# Mutating an antibody against a Bacillales DUF3892 protein

The target was a DUF3892 domain-containing protein from Bacillales: MAEQIVAVRKNEDGGDIVEMKLSSGEVVDYKQAQQMADNGEIEHVNTFKGRDGEKHLRSDADGDPSNNLDNLPQF

The starting antibody Fv, with heavy (HC) and light (LC) chains each numbered sequentially: VH: EVQLVESGGGLIQPGGSLRLSCAASGLTLSSDAMSWVRQAPGKGLEWVSVLYVGGKAYYAGSVKGRFTISRDNSKNTLYLQMNSLRAEDTAVYYCARIIDDGEPDVWGQGTTVTVSS VL: DIQMTQSPSSLSASVGDRVTITCRASQSIDEFLNWYQQKPGKAPKLLIYAASNLESGVPSRFSGSGSGTDFTLTISSLQPEDFATYYCQQVGTTTDLTFGPGTKVDIK

Computed backbone of the complex, before any changes:
């Protein structure tokens, strides 16, 4: 049942991920992806609470660099 | 104020099992990533396991297959089930909350596990 | 796996001394490096996160620097309460959360 993130879209400055394409083909925004990760619906990613009061979506500590969000293609 | 209190440590023979508990107050465990970190006598800190908000768990290679991290949200308590214990598992075990980029920022005071014949 | 090393393994210094401890990662971890202080019989306490950011409530005599593979913790004027062991820790996104072996600081 779990999805995977297969591509990311960054903002115009190229720094922040704003949208993610899932293995189903569905595109979700960053907040939707955080909620899905918290519900166990996306493999290889998790969330942490930040000192800034916002959640941060991060790759899991699974030992596989290919699952790193920074290594995904853009769309 | 956030507090984490570990319990359940003790003396156990090799091959035995123990379950550690980490009672949380001042935070809701279901909303935070949590980790276990251990420290053998006279040695440094060693990461053991992480439980993410979504329920996924990962383990250090030295404990994978023998230890299971879990939580009970109704009791606001994190657990570490330790099976097939070995002498090298002897350590003080800490639970910790994970923040920002994965750093443990709030730690309990630890509970001691001694595995000896 | 990323291996972390620390230097020196121990040191003795006098109150008021500037103390420098180094941490090296076996591969680049950018700024994802934390420093902890641990006193005997106590849990570790976070001092520095993301290489150089001072955790709330930590005295300003503590500072961190570095990126990539080489990192430094500095205590600008050592105080009696700084007797402790200091650990670095990498928090890489897809690797184990690895601690350095520790540096013991004894007050002379």
């Amino acid at each position: 049942m779990a999805e995977q993130i297969v591509a990311v879209r960054k903002n115009e400055d190229g720094g922040d991920i704003v949208e993610m394409k899932l293995s189903s083909g569905e595109v979700v925004d960053y907040k939707q992806a955080q909620q899905m990760a918290d519900n166990g619906e996306i493999e290889h990613v998790n969330t942490f609470k930040g000192r800034d009061g916002e959640k941060h979506l991060r790759s899991d500590a699974d030992g596989d660099p290919s699952n790193n969000l920074d290594n995904l293609p853009q769309f | 104020e956030v507090q984490l209190v570990e319990s359940g440590g003790g003396l156990i023979q090799p091959g035995g099992s123990l379950r550690l508990s980490c009672a949380a107050s001042g935070l809701t465990l279901s909303s935070d990533a949590m980790s276990w970190v251990r420290q053998a006598p006279g040695k440094g800190l060693e990461w053991v396991s992480v439980l993410y908000v979504g329920g996924k768990a990962y383990y250090a290679g030295s404990v994978k297959g023998r230890f299971t991290i879990s939580r009970d949200n109704s009791k606001n308590t994190l657990y570490l089930q330790m099976n097939s214990l070995r002498a090298e598992d002897t350590a003080v075990y800490y639970c910790a909350r994970i923040i920002d980029d994965g750093e443990p920022d709030v730690w309990g005071q630890g509970t001691t596990v001694t595995v000896s014949s | 796996d990323i291996q972390m090393t620390q230097s020196p393994s121990s040191l003795s210094a006098s109150v008021g001394d500037r103390v420098t401890i180094t941490c090296r990662a076996s591969q680049s971890i950018d700024e994802f490096l934390n420093w902890y202080q641990q006193k005997p019989g106590k849990a570790p306490k976070l001092l520095i996160y993301a290489a150089s950011n001072l955790e709330s409530g930590v005295p300003s005599r503590f500072s961190g620097s570095g990126s990539g593979t080489d990192f430094t913790l500095t205590i600008s004027s050592l105080q009696p309460e700084d007797f402790a062991t200091y650990y670095c820790q990498q928090v890489g996104t897809t690797t184990d959360l690895t601690f350095g072996p520790g540096t013991k600081v004894d007050i002379k």

All structures and binding effects here were computed, and none were measured.

## Trial 1

Proline replaced HC Asp32, which formed a salt bridge with target Lys49, and serine replaced HC Ala33, which rested on target Phe48. Glutamate replaced LC Gly92, which grazed target Arg58.

Predicted affinity fell far below the baseline, the starting design. No reliable complex emerged, though losing the charge pair with Lys49 may have contributed.

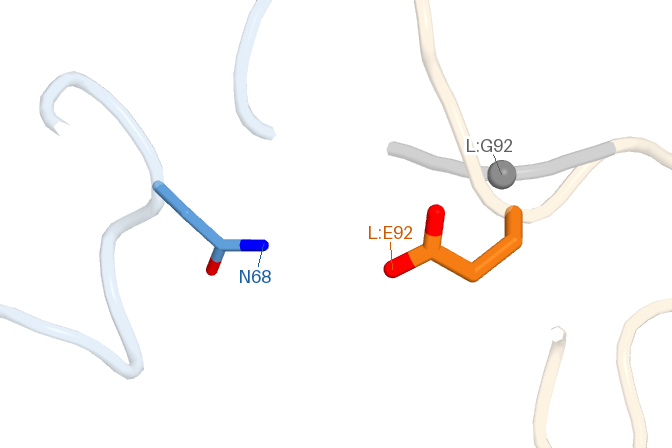
Glutamate in place of LC Gly92, overlaid on the baseline pose near target Asn68, with the old residue gray, the new orange and the target blue. Throughout, dashed lines are the polar contacts of just the one model drawn; some don't hold up in repeat predictions, and the text doesn't count them.

## Trial 2

Glutamine replaced HC Asp100 and aspartate replaced HC Glu103, both salt-bridge partners of target Arg51. Serine replaced HC Lys56, which bonded to target Asp60 and the Ile42 and Val45 backbone. Phenylalanine replaced HC Ile98, beside target Phe48.

The model expected binding to fall sharply and gave no dependable pose. Removing two charges and shortening a third side chain plausibly disturbed several salt bridges.

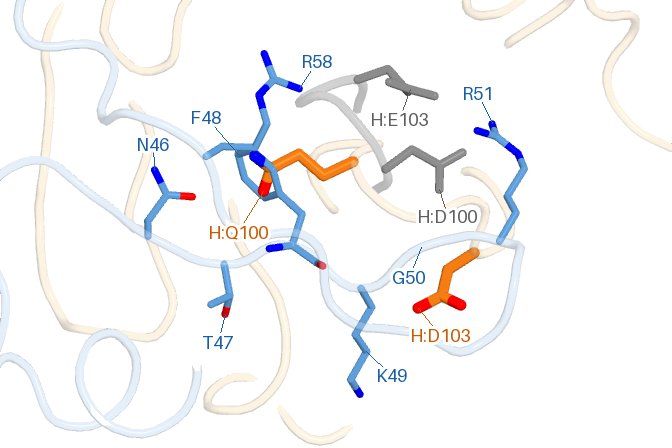
Glutamine in place of HC Asp100 and aspartate in place of HC Glu103, overlaid on the baseline pose near target Lys49 and Arg51.

## Trial 3

Arginine replaced HC Gly54, which brushed target Ala37 through Gly40, and threonine replaced HC Ala57, which had no stable contact. Isoleucine replaced LC Thr94, which touched target Gly63, Pro65 and Asn68.

With these mutations, modelled binding appeared greatly diminished. Arginine may have crowded the space beside Gly54, but the pose was too uncertain to tell.

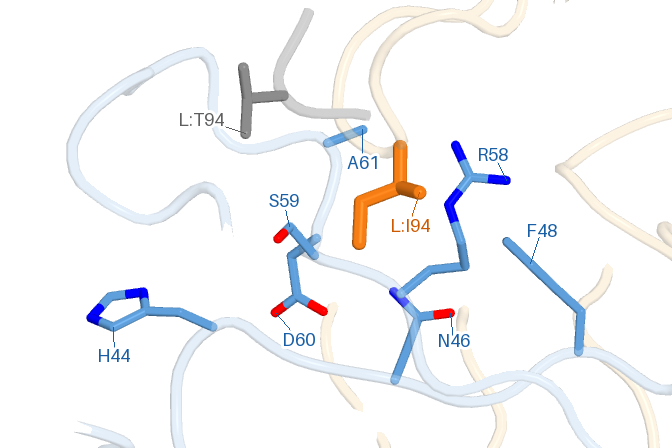
Isoleucine in place of LC Thr94, overlaid on the baseline pose near target Phe48 and Asp60.

## Trial 4

Threonine replaced HC Asp101 and aspartate replaced HC Glu103, which paired with target Arg58 and Arg51 respectively. Valine replaced LC Thr94, and aspartate replaced LC Thr95, both near target Gly63.

According to the prediction, this variant bound far worse than the baseline. Its placement was unresolved, though a new acid near the target's Asp60 and Asp62 could have been repelled.

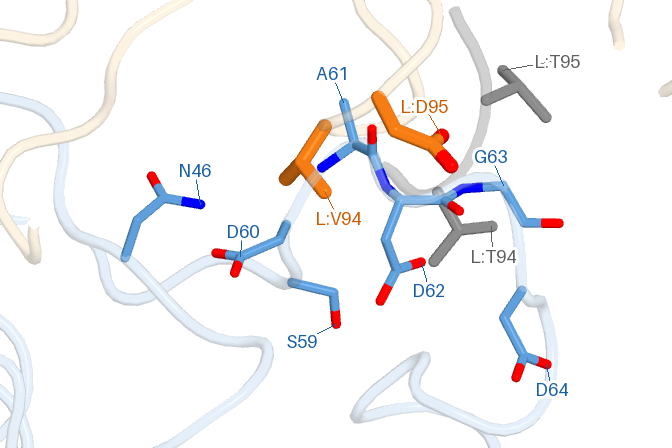
Valine and aspartate in place of LC Thr94 and Thr95, overlaid on the baseline pose near target Asp60 through Asp64.

## Trial 5

Aspartate replaced HC Tyr58, which hydrogen-bonded to target Asp60, and phenylalanine replaced HC Gly102, which skimmed target Phe48. Glutamate replaced HC Asp100 and leucine replaced LC Tyr49, both against target Arg51.

Computed affinity dropped steeply, with no trustworthy structure. Here too, an acid facing target Asp60 was a possible cause.

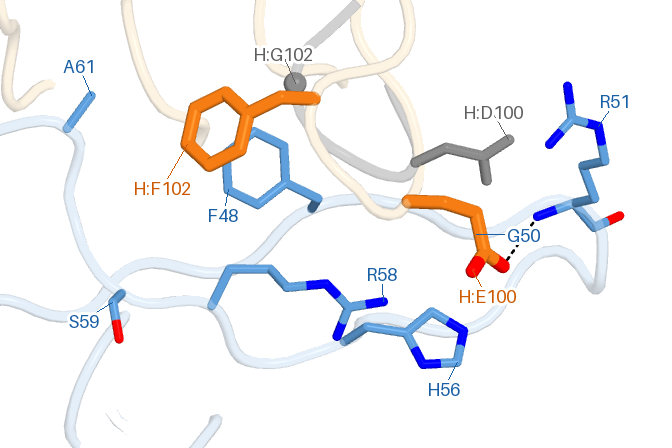
Glutamate in place of HC Asp100 and phenylalanine in place of HC Gly102, with target Phe48, Arg51 and Arg58.

## Trial 6

Asparagine replaced HC Tyr52, which lay against target Asn46, Phe48 and Asp60. Alanine replaced HC Ser31, glycine replaced HC Asp101, and valine replaced LC Tyr49. Those three had met target Lys49 (faintly), Arg58 and Arg51 respectively.

For this set, binding was expected to weaken greatly. No convincing pose formed, perhaps because two aromatic rings and a salt bridge went at once.

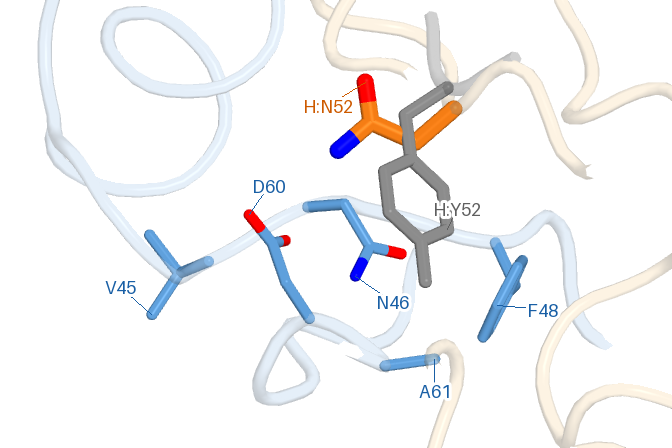
Asparagine in place of HC Tyr52, overlaid on the baseline pose near target Asn46 and Phe48.

## Trial 7

Serine replaced HC Asp100 and alanine replaced HC Glu103, the heavy chain's two acids at target Arg51. Serine replaced LC Thr93 and isoleucine replaced LC Thr94, both touching target Asn68.

Binding appeared diminished in the prediction. The pose was unreliable, but leaving Arg51 with neither HC acid may have mattered.

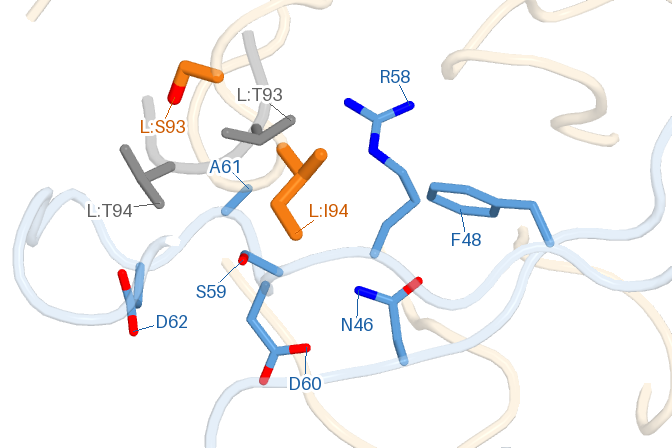
Serine and isoleucine in place of LC Thr93 and Thr94, overlaid on the baseline pose near target Arg58 through Asp62.

## Trial 8

Glycine replaced HC Ser31, near target Lys49, and phenylalanine replaced HC Tyr52, on target Phe48. Arginine replaced LC Glu55, salt-bridged to target Arg51, and tyrosine replaced LC Thr93, hydrogen-bonded to target Asn68.

The variant was predicted to bind much worse than the baseline. Without a firm pose, the charge reversal facing Arg51 was only a suspect.

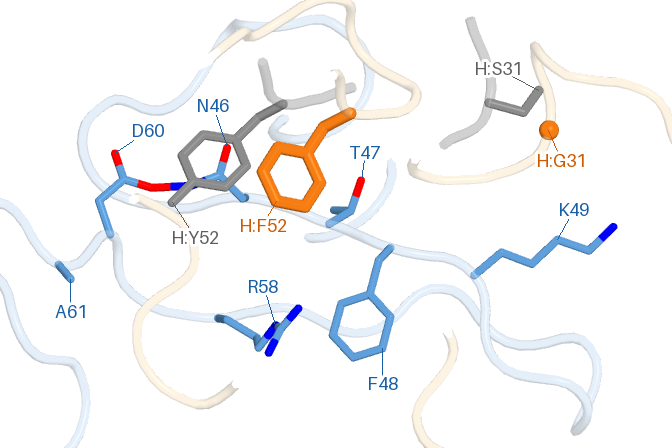
Phenylalanine in place of HC Tyr52 and glycine in place of HC Ser31, with target Phe48 and Lys49.

## Trial 9

Phenylalanine again replaced HC Tyr52. Threonine replaced HC Gly54, near target Asp38, valine replaced HC Ile99, on target Arg51, and aspartate replaced LC Thr94, backbone-bonded to target Gly63.

Predicted affinity was greatly reduced and the binding mode unclear. The aspartate may have suited the target's acidic loop poorly.

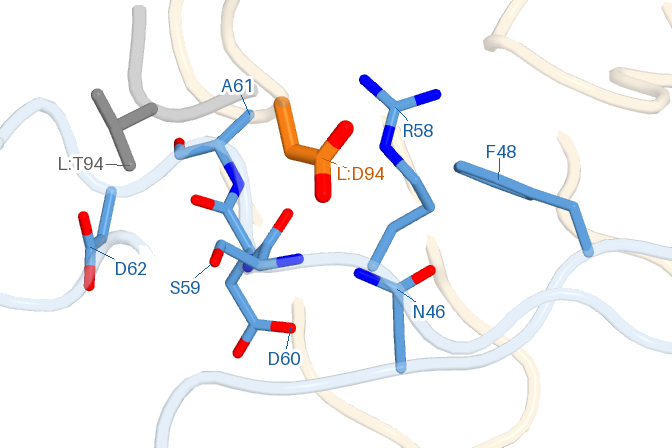
Aspartate in place of LC Thr94, overlaid on the baseline pose near target Asp60 and Asp62.

## Trial 10

Serine replaced HC Gly54, near target Asp38. Leucine replaced HC Ile99 and serine replaced HC Asp100, both on target Arg51. Tyrosine replaced LC Phe32, which grazed target Arg58.

The model expected binding to rise, and this became the baseline. The pose shifted: HC Ser54 met target Asp38, HC Leu99 leaned on Lys49, and LC Tyr32 lay against Arg58. HC Ser100 kept the backbone bond to Lys49, touched Phe48 and His56, and hydrogen-bonded to Arg58 through its backbone, as did LC Val91.

Closer engagement of Arg58 probably outweighed the lost salt bridge. Ser100 had also appeared in trial 7, so any benefit seemed to depend on its neighbors.

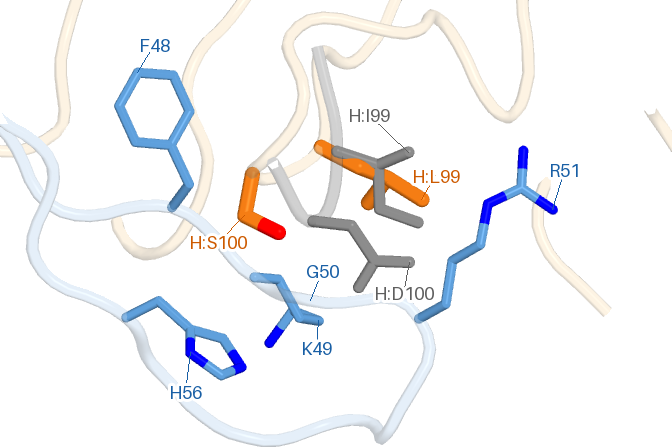
Serine in place of HC Asp100 and leucine in place of HC Ile99, with target Phe48 through Arg51 and His56.

## Trial 11

Isoleucine replaced LC Tyr49, on target Arg51. Arginine replaced LC Gly92, now backbone-bonded to target Ala61, and alanine replaced LC Thr94, now hydrogen-bonded to target Asn46 and Asp60.

With this trio, computed binding appeared much weaker, and no credible pose remained. Alanine lacks threonine's hydroxyl, and the new arginine may have repelled target Arg58.

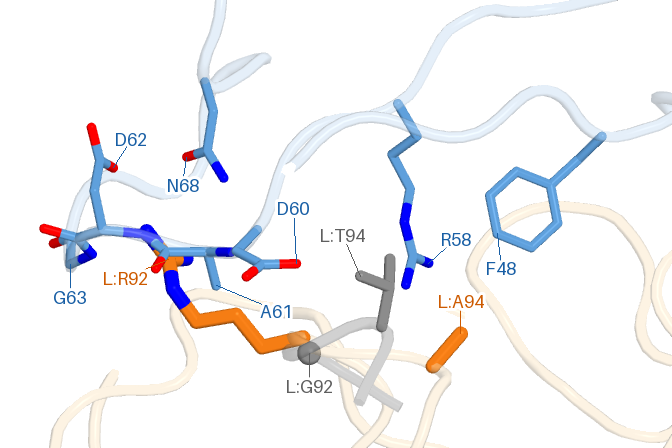
Alanine in place of LC Thr94 and arginine in place of LC Gly92, overlaid on the baseline pose near target Arg58 and Asp60.

## Trial 12

Phenylalanine replaced HC Tyr52, on target Asn46 and Phe48, and glycine replaced HC Ser100, on target Phe48 and His56. Glycine replaced LC Glu31, which had no lasting contact, and serine replaced LC Gly92, beside target Ala61.

According to the prediction, this variant bound worse than the baseline. HC Phe52 kept tyrosine's contacts, and LC Ser92 made a backbone bond to target Arg58. HC Gly100, however, retained only the bond to Lys49, suggesting that serine's small side chain had filled useful space.

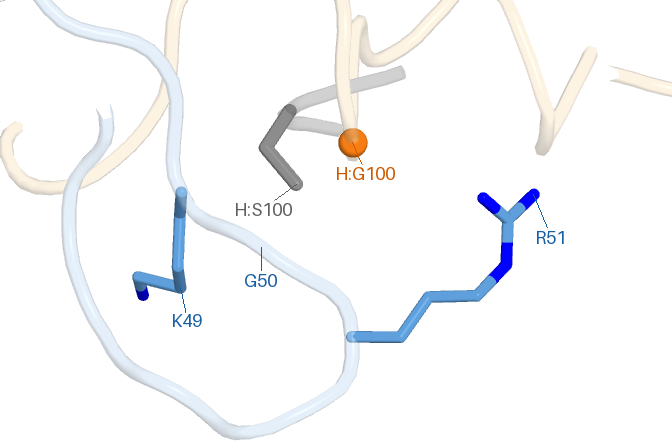
Glycine in place of HC Ser100, with the old binder overlaid on the new pose near target Lys49 through Arg51.

## Trial 13

Histidine replaced HC Ser54, on target Asp38. Aspartate replaced HC Arg97, which sat near the like-charged target Lys49, and alanine replaced HC Leu99, which rested on that lysine.

Modelled affinity fell heavily, despite the removal of an apparent repulsion. The pose was uncertain, leaving lost leucine packing and crowding by histidine as guesses.

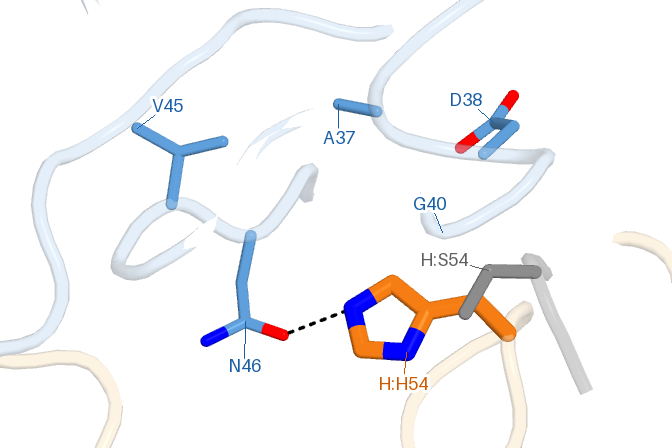
Histidine in place of HC Ser54, with target Ala37, Asp38 and Gly40.

## Trial 14

Glutamine replaced HC Tyr52, on target Asn46 and Phe48. Aspartate replaced HC Gly102 and glutamine replaced LC Val91, which respectively grazed and backbone-bonded to target Arg58. Leucine replaced LC Ile29, which made no steady contact.

Binding was expected to fall a long way, and no settled pose emerged. As in trial 6, losing the ring beside Phe48 may have hurt.

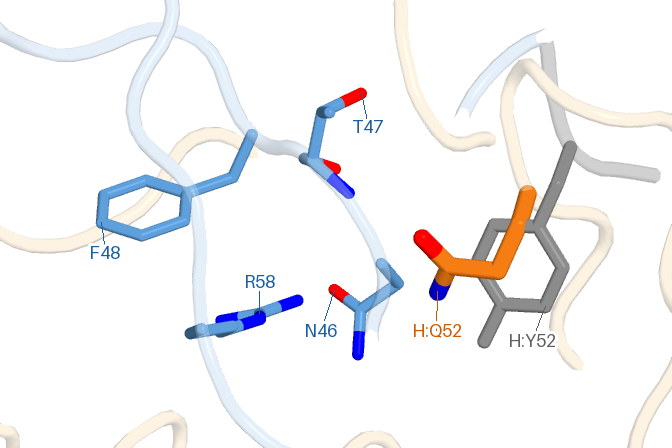
Glutamine in place of HC Tyr52, with target Asn46 and Phe48.

## Trial 15

Phenylalanine replaced HC Tyr52, on target Asn46 and Phe48. Glycine replaced LC Val91 and tyrosine replaced LC Gly92, whose backbones bonded to target Arg58 and Ala61 respectively.

With these mutations, predicted binding appeared greatly enhanced, making this the baseline. HC Phe52 and LC Gly91 preserved the old contacts. LC Tyr92 packed against target Ala61, hydrogen-bonded to Asn68 and added a backbone bond to Arg58. LC Thr93 gained a bond to the Ala61 backbone, and HC Leu99 reached Arg51.

Phe52 had also featured in three weaker variants, so the LC pair was the likelier source of the gain, with glycine perhaps making room for tyrosine.

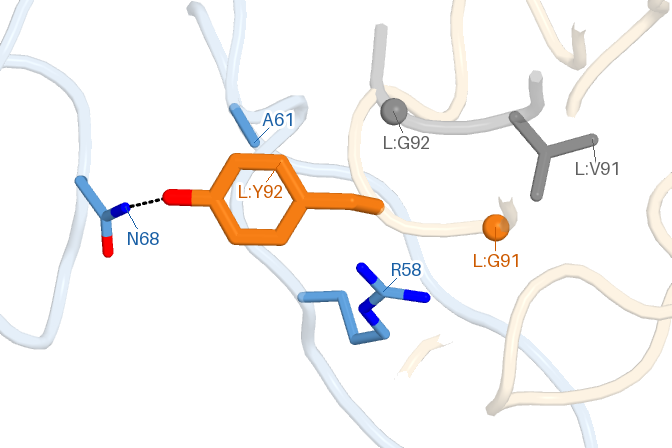
Tyrosine in place of LC Gly92 and glycine in place of LC Val91, with target Arg58, Ala61 and Asn68.

## Trial 16

Serine replaced HC Phe52, on target Asn46 and Phe48. Asparagine replaced HC Val53 and isoleucine replaced HC Ser54, both on target Asp38. Leucine replaced LC Tyr32, on target Arg58.

The variant was predicted to bind far worse than the baseline. HC Ser52 hydrogen-bonded to target Asn46, HC Asn53 bonded to Asp38 and Thr47, and HC Ile54 stayed on Asp38. But Ser52 lost Phe48, LC Leu32 scarcely reached Arg58, and LC Tyr92 let go of Ala61 and Asn68. The new hydrogen bonds apparently could not replace the aromatic packing.

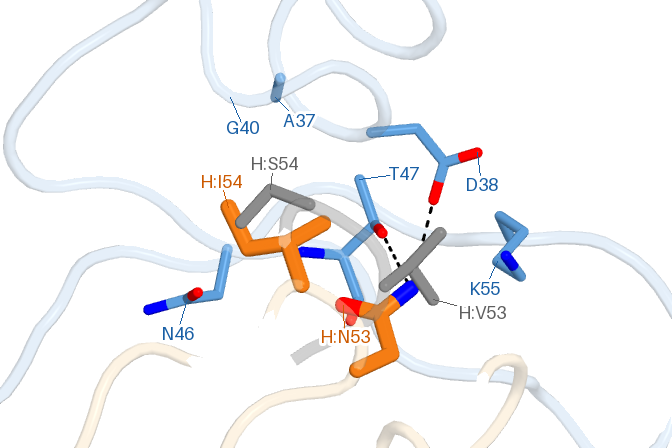
Isoleucine in place of HC Ser54 and asparagine in place of HC Val53, with target Asp38 and Thr47.

## The best design

Trial 15 gave the best design, with a confidently modelled interface and far stronger predicted binding than the start. It carried HC Ser54, Leu99 and Ser100 and LC Tyr32 from trial 10, plus HC Phe52 and LC Gly91 and Tyr92.

Its sequence: VH: EVQLVESGGGLIQPGGSLRLSCAASGLTLSSDAMSWVRQAPGKGLEWVSVLFVSGKAYYAGSVKGRFTISRDNSKNTLYLQMNSLRAEDTAVYYCARILSDGEPDVWGQGTTVTVSS VL: DIQMTQSPSSLSASVGDRVTITCRASQSIDEYLNWYQQKPGKAPKLLIYAASNLESGVPSRFSGSGSGTDFTLTISSLQPEDFATYYCQQGYTTTDLTFGPGTKVDIK

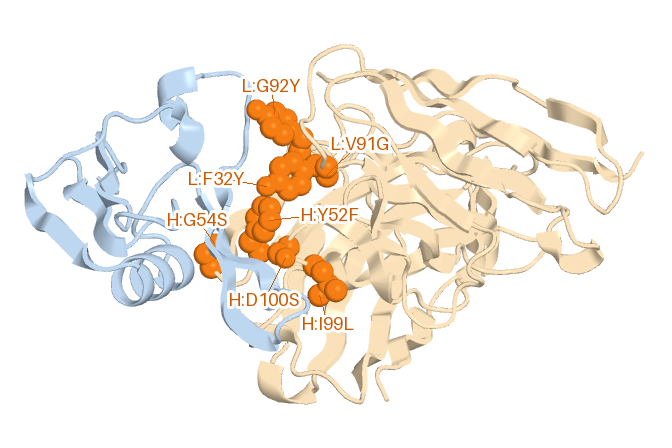
The final complex, with the target pale blue, the binder pale orange and mutated side chains as orange spheres.

## What this target wants

The predictions favored nonpolar cover for target Phe48, from an aromatic ring at HC 52 alongside HC Ala33 and Ile98. At target Lys49 and Arg51, they favored acids (HC Asp32, HC Glu103 and LC Glu55) with packing from HC Leu99 and LC Tyr49. Target Arg58 was held by LC Tyr32 and backbone bonds from HC Ser100, LC Gly91 and LC Tyr92. That last tyrosine also reached target Ala61 and Asn68, while LC Thr93 through Thr95 lined Asp60 and Ala61. Small serine suited HC 54, beside target Asp38.

The predictions disfavored variants with a nonaromatic residue at HC 52 or LC 49, larger residues at HC 54, a substitute for LC Thr94, new acids near target Asp60, or new arginines facing the target's own. Every trial combined mutations, so these preferences remain inferences.